The target is a phage protein, possibly just one domain of it.

Target sequence: MSQDLLQVIKKAAMDAVETSNPMMIAFGTIESLNPLVVYIEQKASFDEFFLIQTETFKRYTDKKIGDKLVLIRMQGGQQYLILDRM

Starting nanobody, numbered sequentially along the chain: QVQLQESGGGLVQAGGSLRLSCAASGSDIRILSMGWYRQAPGKEREFVAGINSGGITRYADSVKGRFTISRDNDTVYLQMNSLKPEDTAVYYCAATVSRRTDRRDYYKYWGQGTQVTVSS

Structure prediction before any mutation:
Amino acid sequence: MSQDLLQVIKKAAMDAVETSNPMMIAFGTIESLNPLVVYIEQKASFDEFFLIQTETFKRYTDKKIGDKLVLIRMQGGQQYLILDRM
Amino acid sequence: QVQLQESGGGLVQAGGSLRLSCAASGSDIRILSMGWYRQAPGKEREFVAGINSGGITRYADSVKGRFTISRDNDTVYLQMNSLKPEDTAVYYCAATVSRRTDRRDYYKYWGQGTQVTVSS
């Protein structure tokens, strides 16, 4: 009984954190360059509506499809910041 | 071949409402995302709102709480409430699409624009 209750409480707490979409590191792969489309590991593709690019990233002239990226999911989960290539 | 057709623009008094729609047409397409940009005279085109195939939405700060984006199949809507003279602009629909035969072959399309004029 108390062990089952503890597991329910832990599950609820973890669910509450996950539903807030906290800021976290994400990894992605370039699927397209023009327009820019990035596949993020959770099996979803995002385009420029949802991607924030740094000036450093924009200036790379040798970007290619298949490049691996490090991203930050912004708080709320509505945008991803591209930090750099891996 | 994809075409985007906007409708719903017009003249409205401040505090009023308008609903824009944009229908995407084309064969064998998968729409990744759709959304709206606007351009006022003498200003750069700016992002207004977007929605992806998974239902994630994003809004510009200037329209949050007043505008709502929604999508039904290949049509995107922008419900614009509490309109202000500053919202006067040409509104453009944009979409990022891929072909069902090659999911990595992405294209961006733009509509012709629809005028929204908000009088004071």

All structures and outcomes here are computed predictions, and real binding may differ.

The first candidate, I56→Y, ranks better than the starting design. In the binder's CDR2, I56 lies against the target's F46, F50 and Q78. The tyrosine keeps only F46, an aromatic partner that may suit its ring. Nearby, binder R58 now reaches target Q78 and binder Y59 makes a backbone hydrogen bond to it, although binder K108 loses target P35. The benefit may come partly from how the neighbours settle. This becomes the parent sequence, the design that new swaps are made on and compared with.

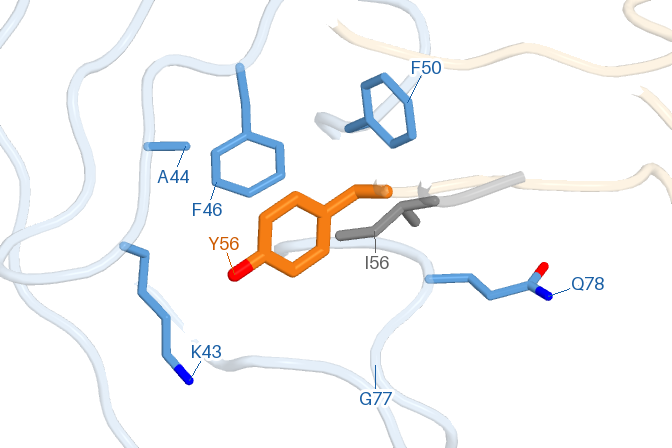
I56→Y near target F46, F50 and Q78, with the old side chain in gray, the new one in orange and target residues in blue. Here and below, any dashes link polar atoms that lie close in one sampled model; the description keeps to bonds found in a majority of the models.

Y56→Q + T96→A ranks far worse. Glutamine only grazes target F46, F50 and G77, and the new contacts from binder R58 and Y59 to target Q78 disappear. In CDR3, alanine still touches target D47 but lacks the hydroxyl that let T96 hydrogen bond to it. Binder K108 regains target P35, but two parts of the interface are thinned at once, and either could be responsible.

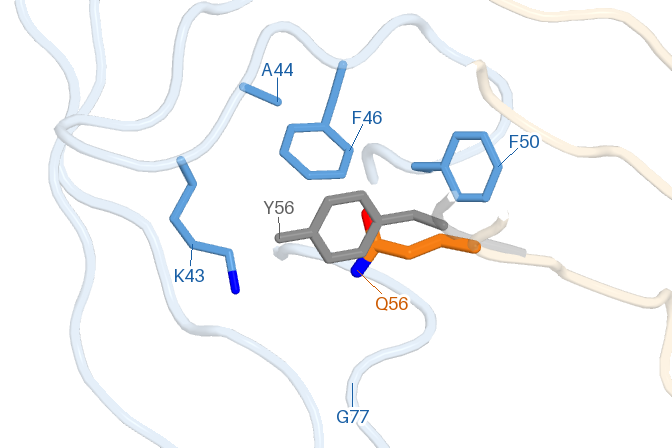
Y56→Q beside target F46, F50 and G77.

With L32→S + T96→V, the ranking stays about the same. The CDR1 leucine rests on target V37 and S45, whereas serine just brushes D47. Valine has threonine's shape and stays against target D47 without the hydrogen bond. Meanwhile, binder Y56 picks up target A44 and binder A94 picks up F49. Neither the leucine nor the hydrogen bond seems essential, though these gains may mask a cost. The parent sequence is kept.

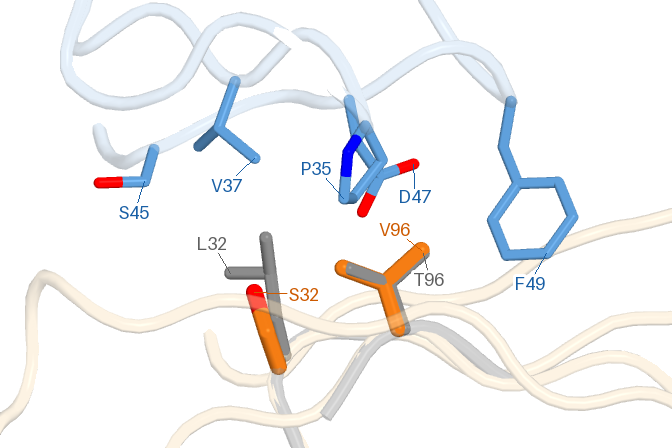
T96→V and L32→S with target V37, S45 and D47.

L32→V + T57→I ranks better. The shorter valine gives up target V37 and hardly reaches S45, while the side chain at binder 57 remains at the fringe of target F50 and Q78. The gains appear elsewhere: binder Y56 now lies against target K43 and A44, and binder Y106 against E31. A small shift in how the loops sit could explain this, but the two swaps cannot be separated. Both enter the parent sequence.

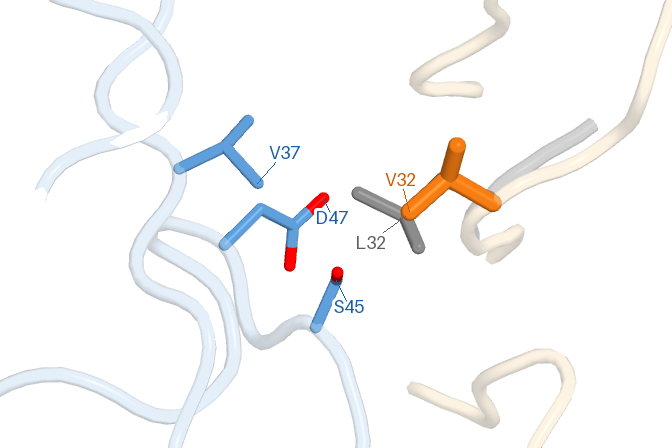
L32→V near target V37, S45 and D47.

V32→H + S98→T leaves the ranking essentially unchanged. Histidine hydrogen bonds to the backbone of target S45 and presses against S45 and D47. However, binder N52 loses the bond it makes to that same backbone in the parent sequence, and binder Y56 exchanges target K43 and A44 for F50. Position 98 in CDR3 has no lasting contact with either side chain. This looks like an even trade, and neither swap is kept.

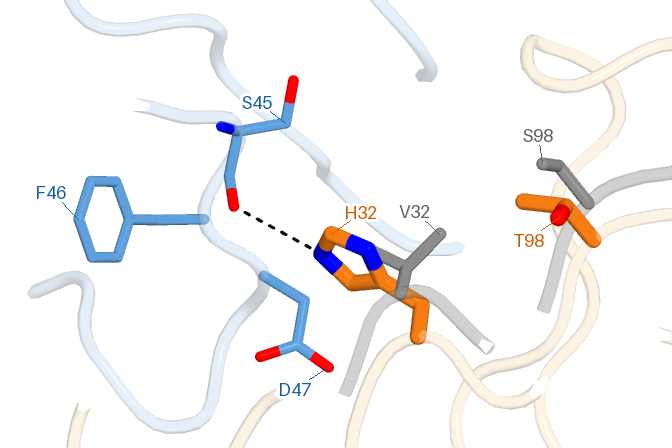
V32→H and S98→T, shown with target S45, F46 and D47.

M34→Y + I57→Q ranks worse. Before and after, binder 34 in CDR1 only skims target F49, and binder 57 only skims F50 and Q78. The contacts don't explain the drop. Position 34 usually faces a nanobody's core, so a bulky tyrosine might disturb the loop, but that is a guess.

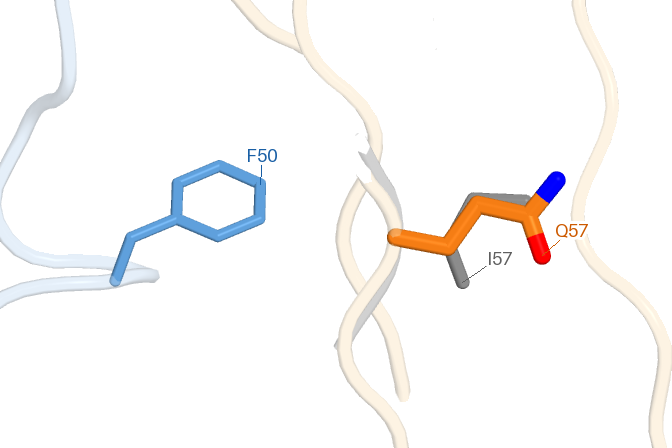
I57→Q beside target F50.

For V32→H + K108→R, the ranking is about level with the parent sequence. Histidine repeats its trade, bonding to the target S45 backbone while binder N52 loses that bond and Y56 moves from target K43 and A44 to F50. In CDR3, arginine keeps target P35, adds F49 and switches the salt bridge from E48 to D47. Either positive side chain finds a partner on this acidic loop. The pair is not carried forward.

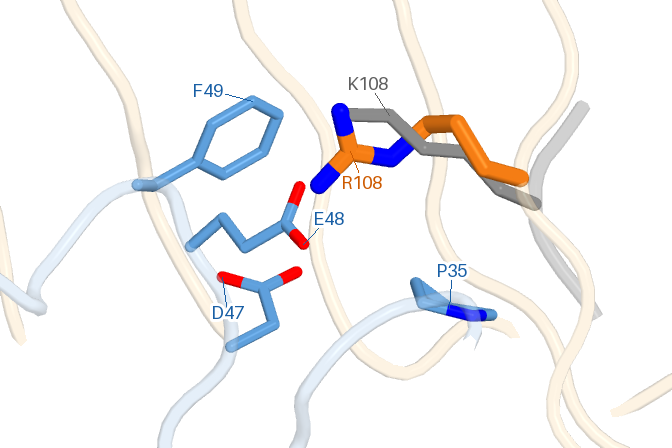
K108→R among target P35, D47, E48 and F49.

Y56→E ranks worse. Glutamate forms a salt bridge with target K43 and touches F46 and F50, but A44 is lost, along with the bond from binder N52 to the target S45 backbone. An exposed salt bridge often earns little because water competes for both charges, and here it apparently cannot replace a broad ring.

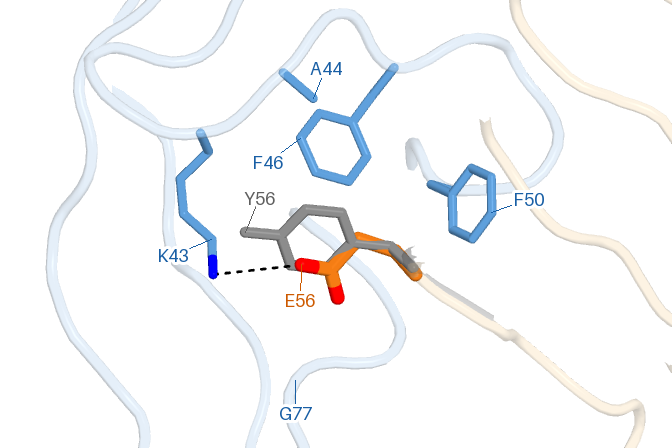
Y56→E with target K43, A44, F46 and F50.

V32→F + S33→G comes out far worse. Phenylalanine covers target S45, F46 and D47, with the same side effects on binder N52 and Y56 that histidine has. Glycine removes the hydrogen bond from CDR1's S33 to target D47 and most of its contact with F49. Since those side effects are tolerated with histidine, losing the serine is the likelier cause, though the phenylalanine may contribute.

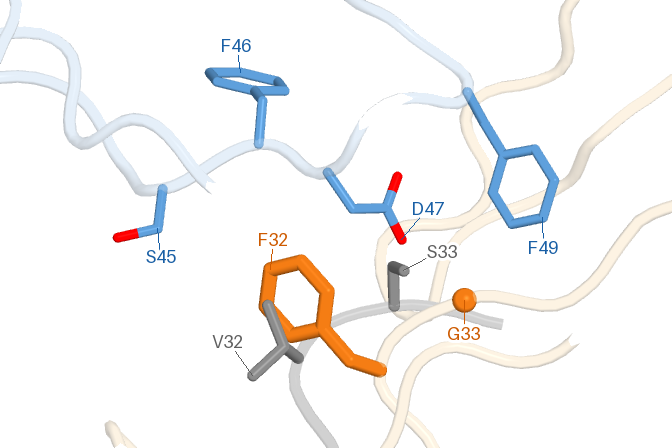
V32→F and S33→G against target S45, F46, D47 and F49.

Y56→M ranks worse. Methionine leaves target K43 and A44 and stretches across F46, F50, G77, Q78 and Y80. Binder V32 also gains target S45, and binder N52 gains F46. Touching more residues evidently isn't enough, perhaps because a flexible chain fits this surface less well than a rigid ring.

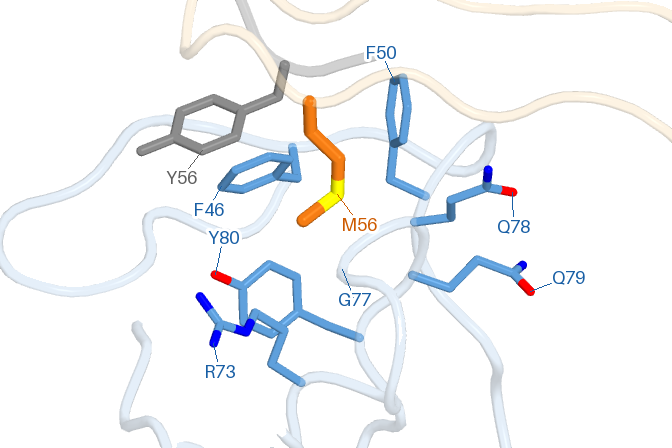
Y56→M among target F46, F50, G77, Q78 and Y80.

Y107→E makes no real difference to the ranking. Both side chains at this CDR3 position have only glancing contact with target P35. Tolerance of such a different residue suggests that 107 contributes little to the interface, and the parent sequence keeps its tyrosine.

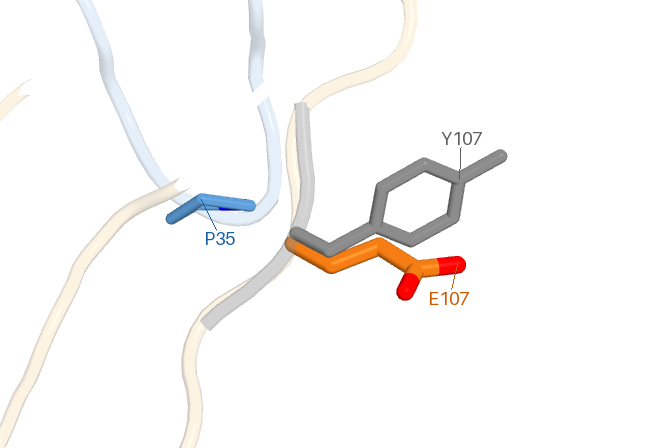
Y107→E near target P35.

N52→L + Y106→G ranks far worse. In the parent sequence, CDR2's N52 hydrogen bonds to the target S45 backbone and rests on F50, while CDR3's Y106 hydrogen bonds to target E31 and covers S32, P35 and V37. Leucine's side chain cannot hydrogen bond, and glycine has nothing to cover that patch with. The candidate has no reliable predicted binding position, so new contacts can't be read and the blame can't be divided.

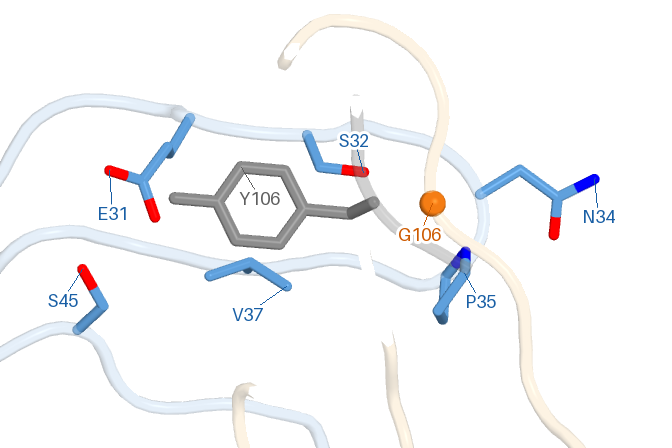
Y106→G with target E31, S32, P35 and V37.

S33→G + N52→R also ranks far worse, and its placement on the target is again uncertain. It removes the serine that holds target D47 and F49, and replaces the compact asparagine by target S45 and F50 with a long, charged side chain. Arginine might look attractive near an acidic loop, but there may be no room for it. Neither swap is tested alone.

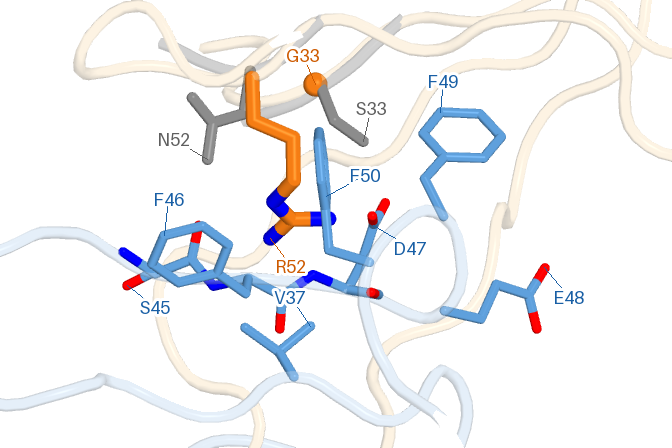
N52→R and S33→G laid onto the earlier design's pose, near target S45, D47, F49 and F50.

Y56→I + Y107→F ranks worse. Isoleucine touches target F46 and F50 but not K43 or A44, and binder N52 loses its bond to the target S45 backbone. Phenylalanine at 107 stays as far out on the edge of target P35 as tyrosine. Given that 107 accepts even glutamate, and that the first candidate favours tyrosine over isoleucine, position 56 probably accounts for the drop.

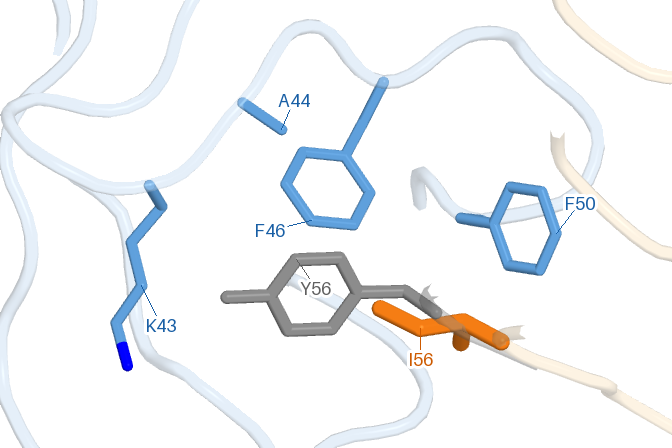
Y56→I with target K43, A44, F46 and F50.

Y106→M + K108→R ranks better. Methionine still lies on target E31, S32 and V37, while giving up P35 and the hydrogen bond to E31. That bond therefore seems dispensable when the patch stays covered. Arginine again touches target P35 and F49 and pairs with D47 in place of E48, and its flat, charged tip suits a site with an acid beside an aromatic ring. K108→R brings no net gain alongside V32→H, so the improvement could come from methionine or from the combination. Both swaps join the parent sequence.

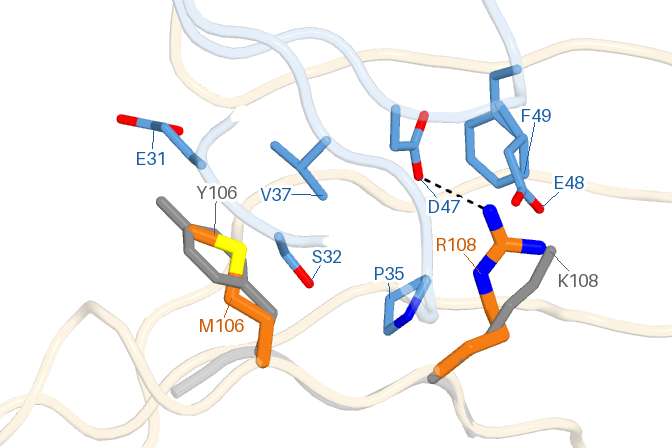
Y106→M and K108→R along target E31, S32, V37, D47 and F49.

R58→F ranks far worse. Phenylalanine keeps this CDR2 position's contacts with target F50, Q78 and Q79, but cannot make arginine's hydrogen bond to the F49 backbone. In CDR3, A94 also loses its packing on target F49, and T96 its packing on D47. This single swap suggests that the arginine helps seat the whole target loop against the binder.

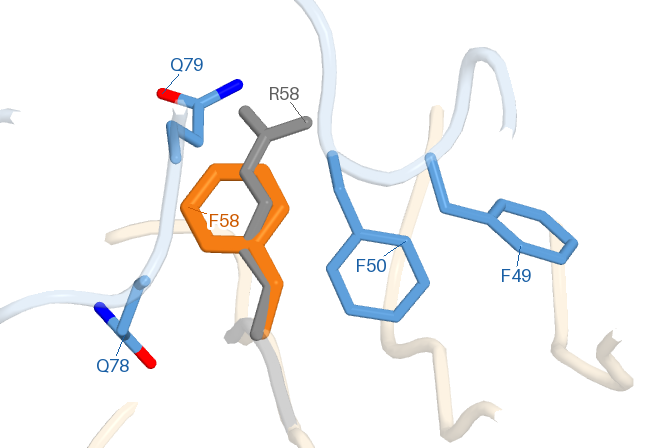
R58→F beside target F49, F50, Q78 and Q79.

I57→P ranks worse. Both residues make only faint contact with target F50 and Q78, so the contacts offer no explanation. Proline restricts the backbone and removes an amide hydrogen, which could unsettle the stretch carrying binder Y56 and R58.

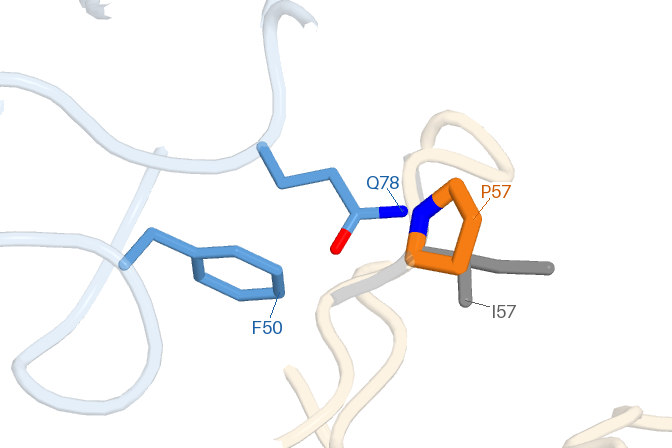
I57→P near target F50 and Q78.

With G35→L + G54→F, the ranking is far worse. Both glycines are scarcely in contact, whereas leucine in CDR1 reaches target F49 and phenylalanine in CDR2 reaches K43 and A44. At the same time, binder S33 and A94 lose their packing on target F49, and binder Y56 loses K43. The added bulk seems to displace existing contacts, though either swap could be the main cause.

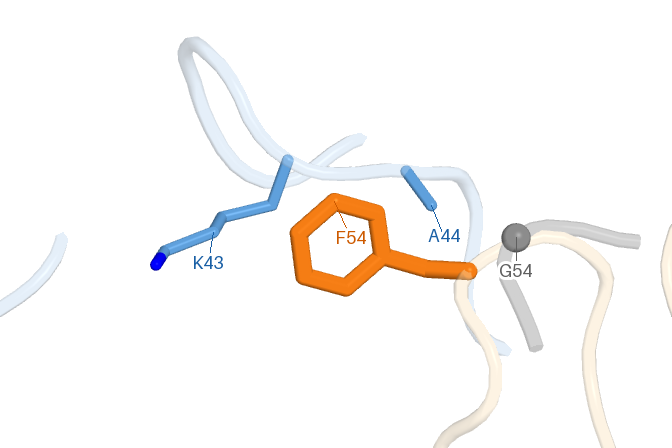
G54→F against target K43 and A44.

The best design overall carries L32→V + I56→Y + T57→I + Y106→M + K108→R. It ranks far better than the start, and its interface is predicted with confidence.

Final sequence: QVQLQESGGGLVQAGGSLRLSCAASGSDIRIVSMGWYRQAPGKEREFVAGINSGGYIRYADSVKGRFTISRDNDTVYLQMNSLKPEDTAVYYCAATVSRRTDRRDMYRYWGQGTQVTVSS

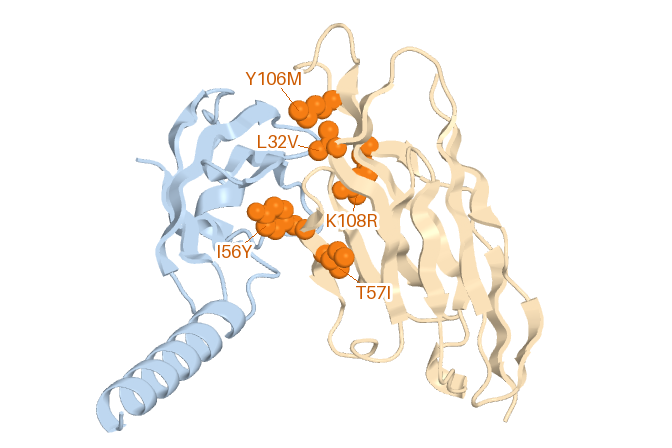
The whole final complex, with the target in pale blue, the binder in pale orange and the side chains that differ from the start as orange spheres.

The predictions favour a binder built around the target's D47, F49 and F50. Target F49 is surrounded by binder S33, A94, R108 and the framework aromatics Y37 and F47. Target D47 takes hydrogen bonds from binder S33 and T96 and a salt bridge from R108, with the T96 bond appearing replaceable. The clearest preferences are in CDR2: arginine at 58 to bond to the target F49 backbone, and tyrosine at 56 to lie across target K43, A44 and F46. Small polar residues at binder 33 and 52 also look worth keeping, although they are only changed in pairs. Binder 106 seems to need enough side chain to cover target E31, S32 and V37, and methionine serves.

Binder positions 32, 98 and 107 appear more forgiving. The predictions argue against the non-aromatic replacements tried at 56, phenylalanine at 58 and proline at 57, and less directly against glycine at 33 or 106 and bulk at 35 and 54. Against this target, a new contact is often paid for by the loss of an existing one, so check the neighbours of every swap.